Student: The target is FliS, a flagellar secretion chaperone from Clostridia. Where does the nanobody sit on it?

Tutor: It is modelled against a helical surface and an adjoining loop near the target's N-terminus. All structures and binding effects here are computed predictions, not measurements.

Student: The target sequence is: MNNYGYQNYKQQSISTMTSGELLTLLFDESAKRLTKAEMAVKAENYPEFEACMNRVSEIIRYLDSTLDKTYSIGQEISKLYEYFQFQIARIKAGRNIELIQNLRSMLLDLKNTFKEADRITQAELVKN

The starting nanobody, numbered sequentially rather than by an antibody scheme, is: EVQLVESGGGLVQPGGSLRLSCAASGFTFSEAIMGWFRQAPGQEREFVAAIIVALDITDYSDSAEGRFTISRDNAKNTVYLQMNSLKPEDTGVYFCARLEISRGRVIPDVWGQGTQVTVSS

A model of the two together, with the target as the first chain:
Amino acid sequence: MNNYGYQNYKQQSISTMTSGELLTLLFDESAKRLTKAEMAVKAENYPEFEACMNRVSEIIRYLDSTLDKTYSIGQEISKLYEYFQFQIARIKAGRNIELIQNLRSMLLDLKNTFKEADRITQAELVKN
Amino acid sequence: EVQLVESGGGLVQPGGSLRLSCAASGFTFSEAIMGWFRQAPGQEREFVAAIIVALDITDYSDSAEGRFTISRDNAKNTVYLQMNSLKPEDTGVYFCARLEISRGRVIPDVWGQGTQVTVSS
């Protein structure tokens, strides 16, 4: 790991995103699409509603693909993403605004959890 | 062999525009995270913009936000950086990079050779 350690030092002097910031982008995009989906239901624009929900599903599928499922935490997060897909299916079937709001809230809560974990990790690296 | 080839740099006056291109080969472009970085003389490379190619989801540094746009063309395996309202502070060598998730960060693992951008009167 000597070369990898040296590369990490050089990369840390470059302003790059953390994995937590990457997740923040994806959760924020999903939340925006859910807001658009809610507006589309209210406007009876069902093609737009379907497109928004399909986009959220696509983002969650990508998130699942980034997990290291050889670890138990990765498997637990994957089960949570599977639950989100189930909620998306329910939302698409019933066009239920309350379920849209609930899913958006859960995604934002998960975003904040990853963001806080990332902040703690970066503070640990700086102290070293 | 993974290769990234930048083009489109040049000399431009303040307020002008340039479009940089990065042709990629040797990997599955549609599954990649791609980024642009820049390096002024005597400075470290700094992040400019990134794109998750599969999702067309982008992120920008504070200095790029609102002025620069990263985009991609999957058919050409190419990433672009449209730079508008250029300032002398934007002068530097612009590098395309492929990014990967490693040890809690999204970091460059392959770099292009760079293309010079000079913003001067």

What does D59A/I107T do?

Tutor: It is predicted to be beneficial and becomes the current lead. In CDR2, Asp59 rests against target Met17, whereas alanine only grazes Met17 and Leu25. In CDR3, Thr107 gives up the contact Ile107 makes with target Gln11. Removing a charge beside hydrophobic side chains may help, though neither mutation is tested alone.

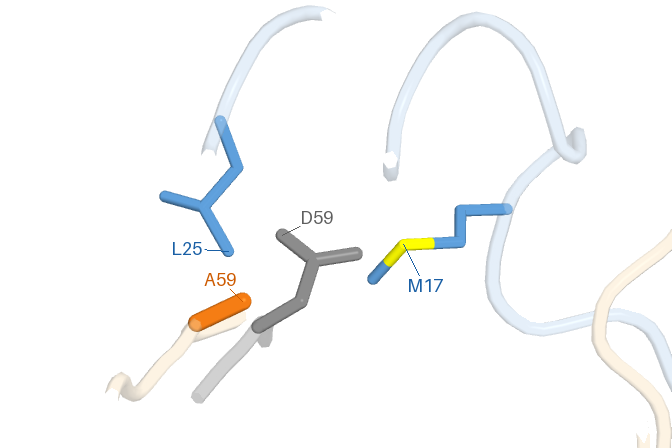
D59A beside target Met17 and Leu25, with the old side chain gray, the new one orange and target residues blue. In every panel, a dashed line is a polar contact in that particular model; a bond that most other predictions lack is treated as absent in the text.

Student: On that background, what about I33V/V106L?

Tutor: This mutant is predicted to bind more weakly. Shortening CDR1's Ile33 removes a faint contact with target Leu22. Binder Leu106 keeps valine's backbone hydrogen bonds and its packing against target Met17 and Leu22, but binder Ile101 loses its hold on Leu22. The larger leucine may crowd that shared patch.

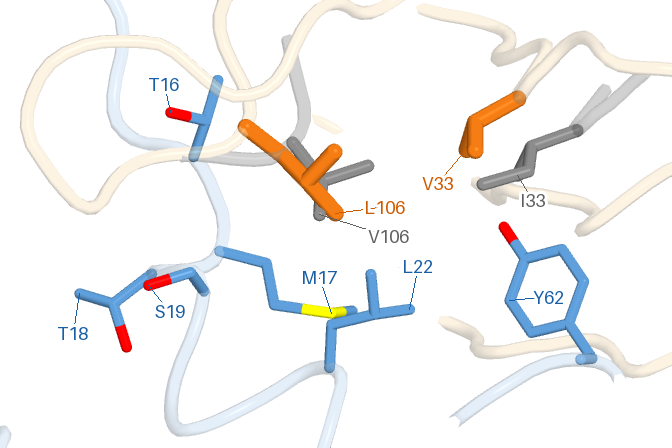
I33V/V106L near target Met17, Leu22 and Tyr62.

Student: And A54F/R105T?

Tutor: It is predicted to be strongly deleterious. In the current lead, Ala54 brushes target Glu58, while Arg105 lies loosely along the target loop and near Gln122. The mutant cannot be placed reliably, so contacts cannot tell us whether added bulk or the missing arginine is responsible.

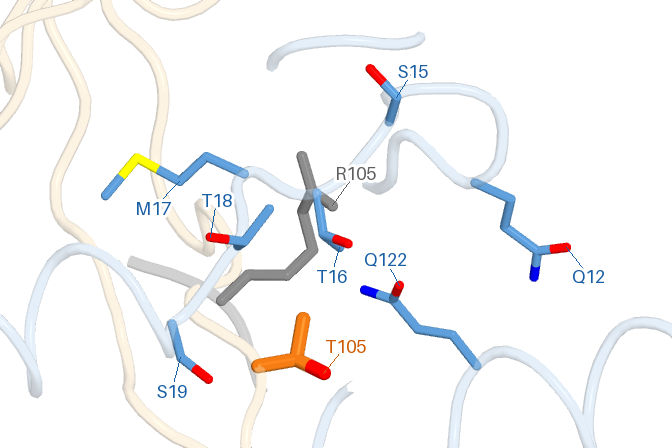
R105T near target Ser15, Thr18 and Gln122.

Student: How does I52L/T107V fare?

Tutor: It is expected to be a weaker binder. CDR2's Ile52 nestles against target Leu22, Leu26 and Tyr62, but leucine retains only Tyr62. Binder Val107 adds just glancing contacts with target Gln11 and Thr16. Leucine and isoleucine are the same size, so the position of the branch may matter for reaching both target leucines.

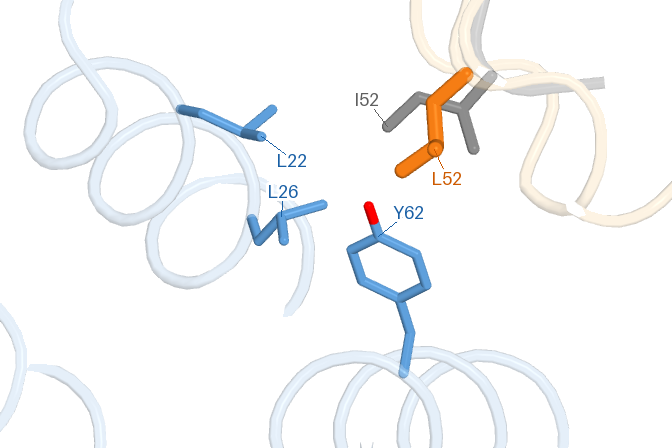
I52L with target Leu22, Leu26 and Tyr62.

Student: What happens with T58F/R105Y?

Tutor: The pair is predicted to destabilize the complex. Binder position 58 only skims target Leu25 with either side chain, and Tyr105 trades arginine's scattered light contacts for packing on target Thr18. The nanobody shifts, losing framework contacts from Phe37 to target Thr16 and from Arg45 and Trp111 to target Ile14. Those losses probably outweigh the local gain.

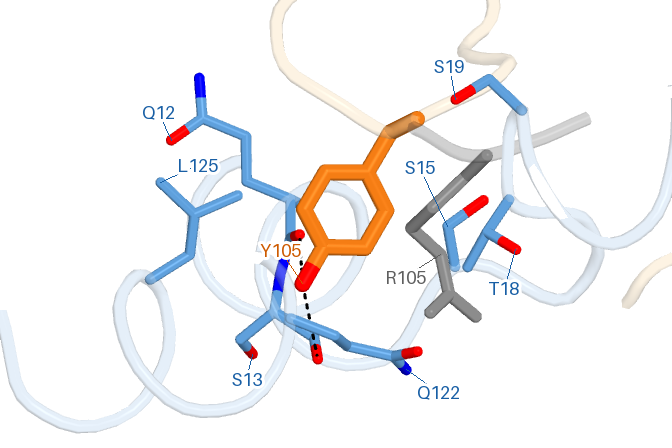
R105Y near target Ser15, Thr18 and Gln122.

Student: What about D56Y/P108M?

Tutor: It is predicted to bind far worse, with no trustworthy bound arrangement. Beforehand, binder Asp56 hardly reaches target Arg55, and Pro108 has no consistent target partner, so contacts do not explain the loss. These residues might instead support the shapes of their own loops.

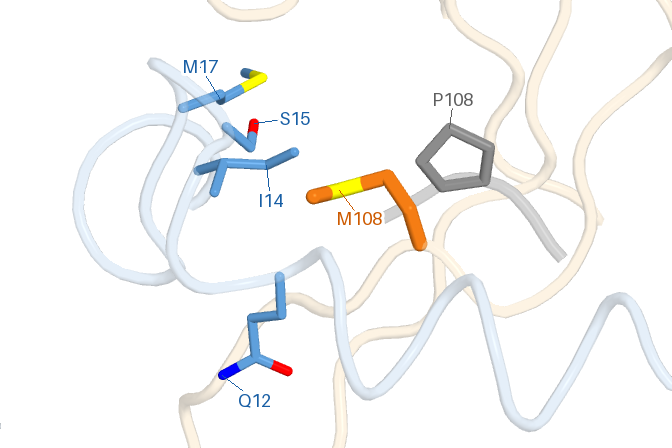
P108M near target Gln12, Ile14, Ser15 and Met17.

Student: And A59F/G104L?

Tutor: That is predicted to be neutral, so the current lead stays. Binder Phe59 settles against target Met17 and Leu25, while Leu104 keeps the backbone pairing with target Ser19 and reaches Leu125. Binder Ser102 and Arg105 also gain hydrogen bonds to Ser19. However, binder Ile57 loses its packing on target Leu25 and Glu29, so gains and losses may cancel.

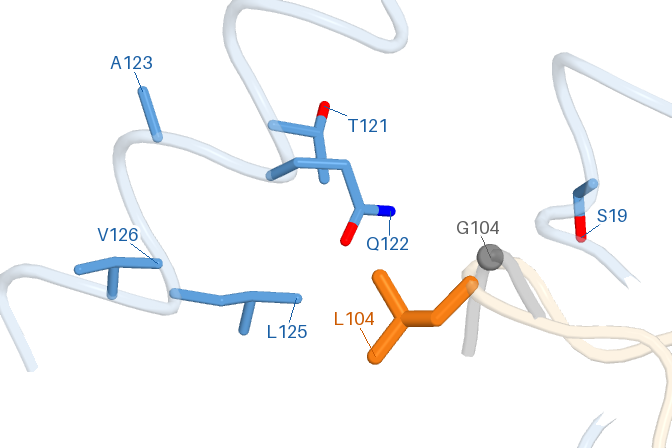
G104L with target Ser19, Gln122 and Leu125.

Student: What does L55I/R103E do?

Tutor: It is expected to bind about equally well and is not kept. Like leucine, binder Ile55 hydrogen-bonds through its backbone to target Arg55 and lies against Glu58 and Tyr62, though it loses target Ile59. Binder Glu103 drops arginine's marginal contacts with target Ala123 and Val126, and Arg105 gains packing on target Ser15. These look like small trades.

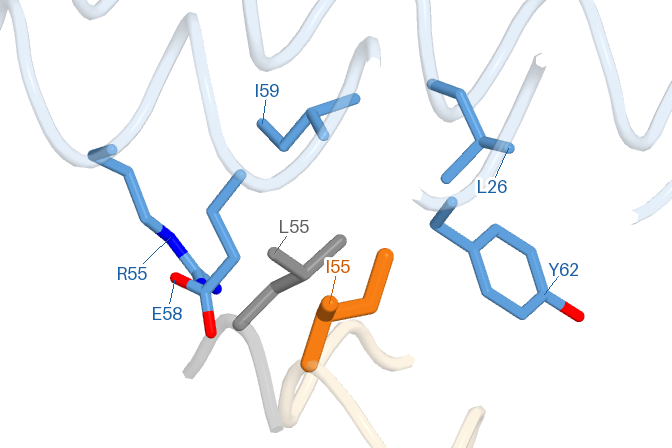
L55I among target Arg55, Glu58, Ile59 and Tyr62.

Student: How about I52W/R103I?

Tutor: This mutant is predicted to bind much more weakly, and its placement is uncertain. Binder Arg103 is peripheral, whereas Ile52 fits against target Leu22, Leu26 and Tyr62. Tryptophan may be too large for that space, but its effect is not separated from that of R103I.

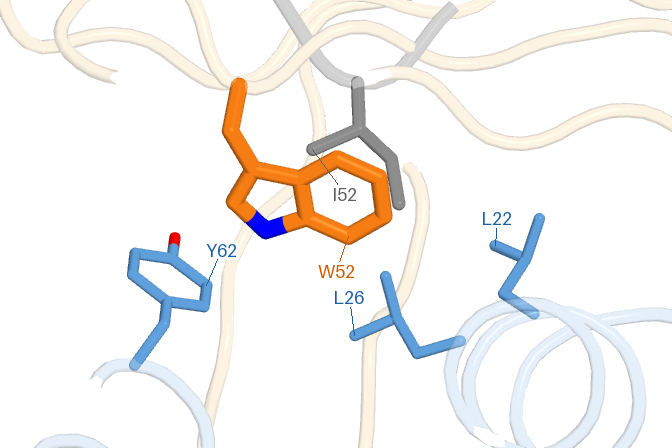
I52W with target Leu22, Leu26 and Tyr62.

Student: And I57F/I101P?

Tutor: It is predicted to bind worse. CDR2's Ile57 spans target Leu25, Leu26, Glu29 and Ile59, and phenylalanine misses the last of these. In CDR3, Pro101 loses isoleucine's packing on target Leu22 and merely brushes Ser19. The nanobody also moves, perhaps to accommodate the flat aromatic ring or proline's constrained backbone.

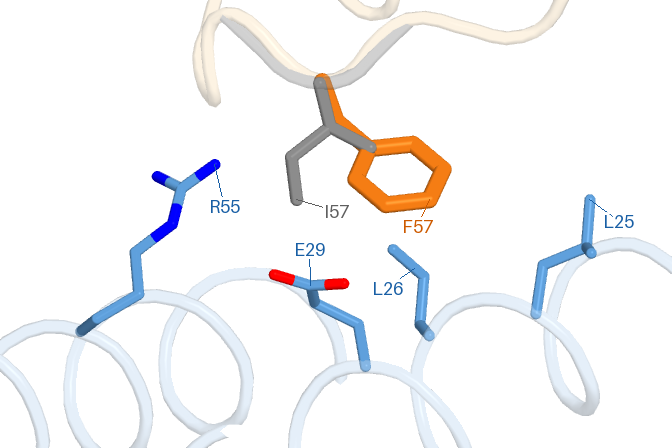
I57F near target Leu25, Leu26 and Glu29, with the old binder overlaid on the new pose.

Student: What comes of I101V/G104P?

Tutor: The combination is predicted to be deleterious. Binder Pro104 preserves the hydrogen bonds to target Ser19 and adds contact with Leu125, while the shorter Val101 only grazes target Leu22. Looser packing or the loss of glycine's flexibility could be the cost, but the contacts do not settle it.

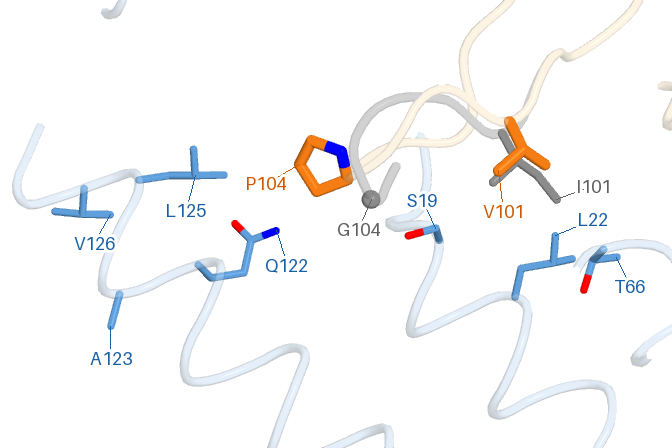
I101V/G104P near target Ser19, Leu22 and Leu125.

Student: What about R105L/V106Y?

Tutor: It is predicted to destabilize the complex severely, leaving no dependable structure. In the current lead, Val106 makes backbone hydrogen bonds to target Thr16 and Met17 and tucks its side chain against Met17 and Leu22. Tyrosine may not fit there, and leucine removes the polar tip of neighbouring Arg105.

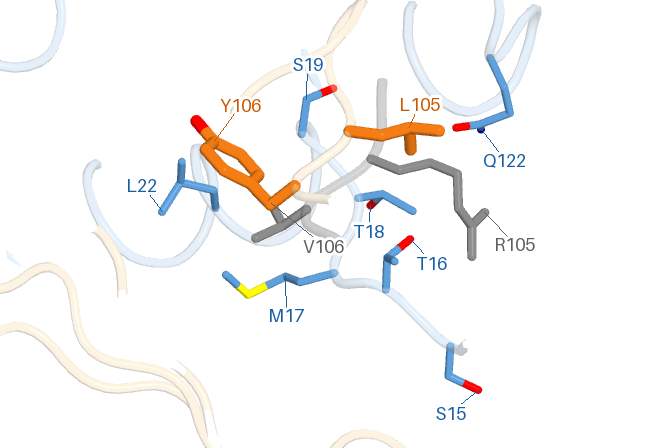
R105L/V106Y near target Thr16, Met17, Leu22 and Gln122.

Student: And A59Y/I101V?

Tutor: This mutant is predicted to bind much more tightly and becomes the current lead, retaining Thr107. Where alanine scarcely reaches the target, Tyr59 packs against its Thr16, Met17 and Leu25 and hydrogen-bonds to Thr16. Binder Arg105 gains packing on target Ser15 and a hydrogen bond to Gln122, and Val106 now pairs backbone to backbone with target Thr16. Binder Val101 again only grazes target Leu22.

Tyrosine plausibly suits this spot by offering a ring to the hydrophobic patch and a hydroxyl, which phenylalanine lacks, to the loop. Still, no mutant isolates it, so the gain belongs to the pair.

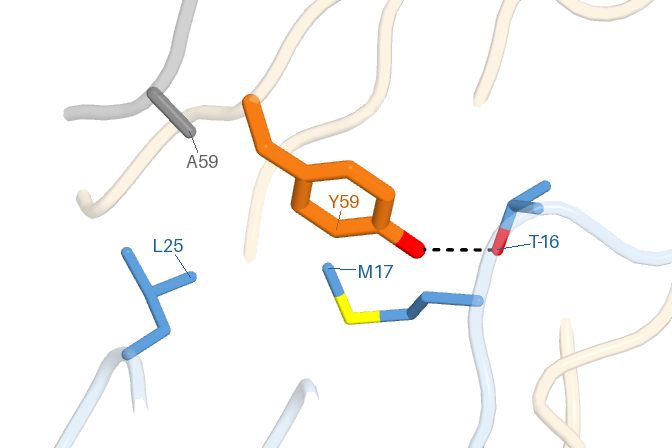
A59Y with target Thr16, Met17 and Leu25.

Student: From there, what does I57F/Y59D do?

Tutor: It is expected to be a much weaker binder. Binder Asp59 keeps none of tyrosine's contacts, and Phe57 again misses target Ile59. The nanobody shifts, with framework Phe37 leaving target Ile14 and Thr16, and Phe47 moving from target Thr16 to Ser13. A short, charged side chain seems poorly matched to the surface tyrosine covers.

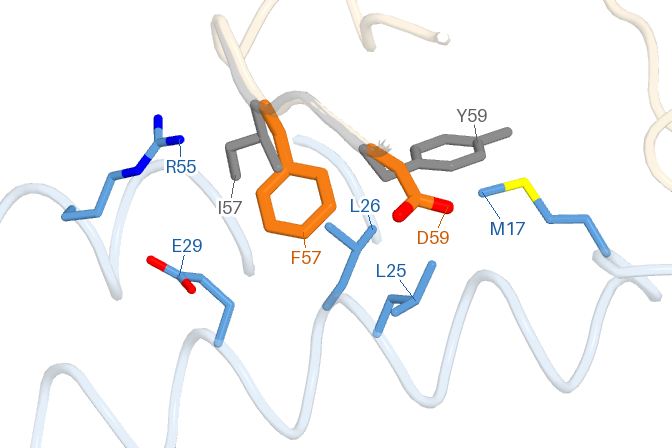
I57F/Y59D near target Met17, Leu25, Leu26 and Glu29, with the old binder overlaid on the new pose.

Student: How does I52L/L55E fare?

Tutor: It is predicted to be highly deleterious, and no reliable pose emerges. Binder Ile52 and Leu55 normally share target Tyr62 and cover the hydrophobic residues around it. Leu52 already appears in a mutant with weaker predicted binding, and Glu55 could add repulsion from target Glu58, despite target Arg55 being close.

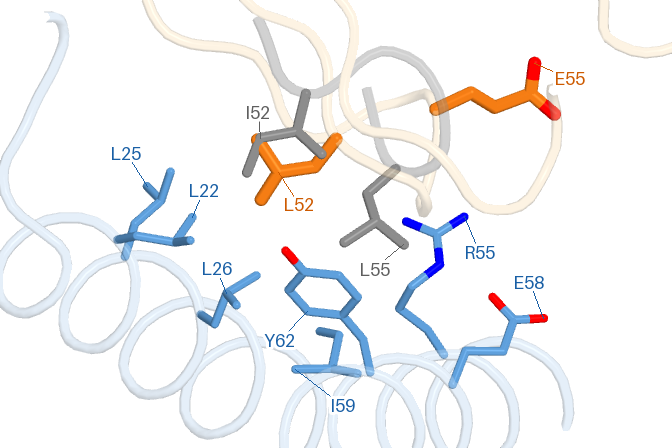
I52L/L55E near target Leu22, Arg55, Glu58 and Tyr62.

Student: What about I57Y/V106T?

Tutor: It is predicted to bind far worse. In a shifted pose, binder Tyr57 keeps target Leu26 and Glu29 but loses Leu25 and Ile59. Binder Thr106 retains backbone pairing with target Thr16 and Met17, yet no longer packs against Met17 and Leu22. Threonine resembles valine in shape, so its polarity may be a problem, alongside tyrosine's bulk.

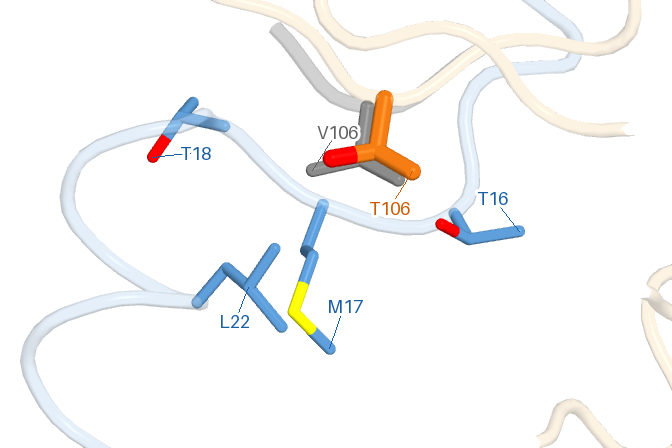
V106T with target Thr16, Met17 and Leu22.

Student: And Y59V/P108N?

Tutor: This pair is predicted to destabilize the complex greatly, and its binding mode is unresolved. Valine probably cannot reproduce the reach of binder Tyr59 across target Thr16, Met17 and Leu25, and it has no hydroxyl. Binder Pro108 only skims target Ile14, though replacing it could loosen CDR3.

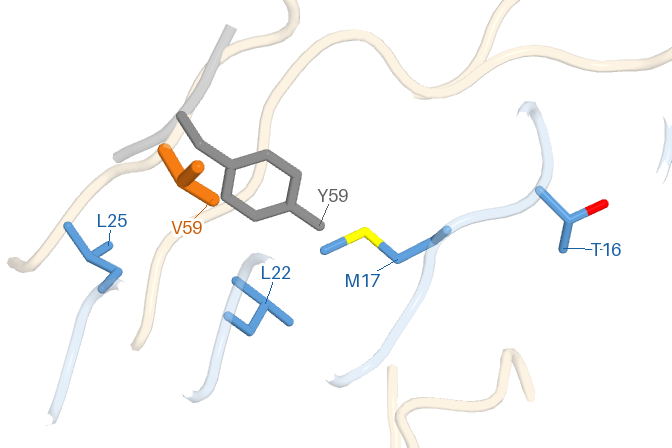
Y59V near target Thr16, Met17 and Leu25.

Student: What does A54S/R105L do?

Tutor: The mutant is predicted to bind much more weakly. Binder Ala54 rests on target Tyr62, which the more polar serine barely meets. Leu105 contacts target Thr18 but forfeits arginine's hydrogen bonds to Ser15 and Gln122. Binder Tyr59 also loses its grip on target Thr16 and Leu25, suggesting that these parts of the interface depend on one another.

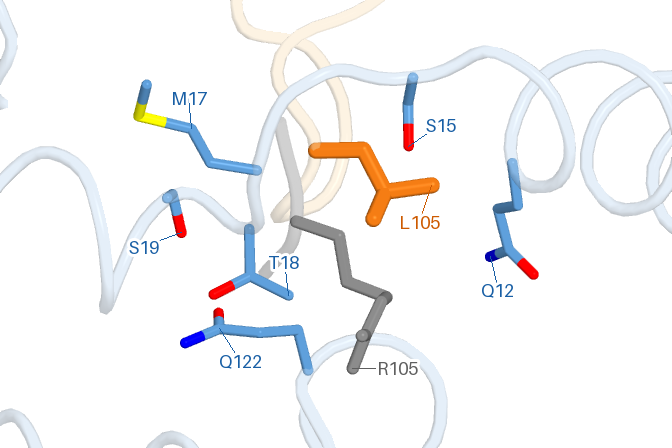
R105L near target Ser15, Thr18 and Gln122.

Student: Which design comes out best overall?

Tutor: The one carrying D59Y/I101V/I107T relative to the start, which is expected to be a much stronger binder and has a confidently predicted interface. Its sequence is: EVQLVESGGGLVQPGGSLRLSCAASGFTFSEAIMGWFRQAPGQEREFVAAIIVALDITYYSDSAEGRFTISRDNAKNTVYLQMNSLKPEDTGVYFCARLEVSRGRVTPDVWGQGTQVTVSS

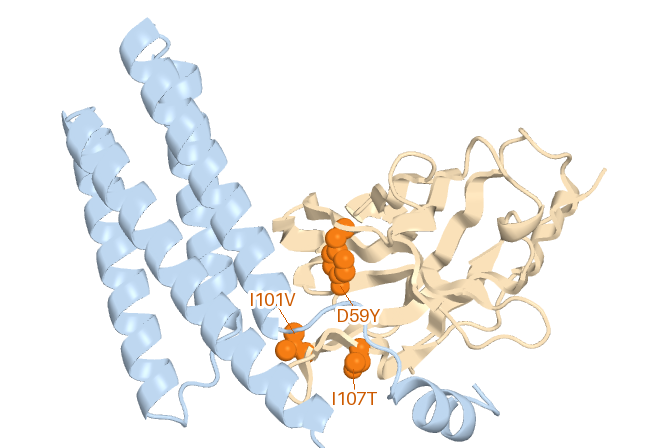
The final complex, with the target pale blue, the binder pale orange and side chains that differ from the start as orange spheres.

Student: So what does this target want from a binder?

Tutor: On the target's helices, the predictions favor aliphatic side chains from CDR2: Ile52, Ala54, Leu55 and Ile57 together cover target Leu22, Leu25, Leu26, Ile59 and Tyr62. At binder position 59, they favor tyrosine, bridging that surface and the target loop.

Along the loop, they favor backbone hydrogen bonds from binder Gly104 and Val106, a compact hydrophobic side chain at 106, and the long polar reach of Arg105 to target Ser15 and Gln122. Framework Phe37, Arg45, Phe47 and Trp111 add packing around target Gln11, Ile14 and Thr16.

Because the mutations come in pairs, individual preferences remain inferences. Even so, the predictions argue against leucine or tryptophan at binder position 52, aromatics at 57, acids at 55 or 59, larger or polar residues at 54 or 106, and replacing Arg105 or Pro108.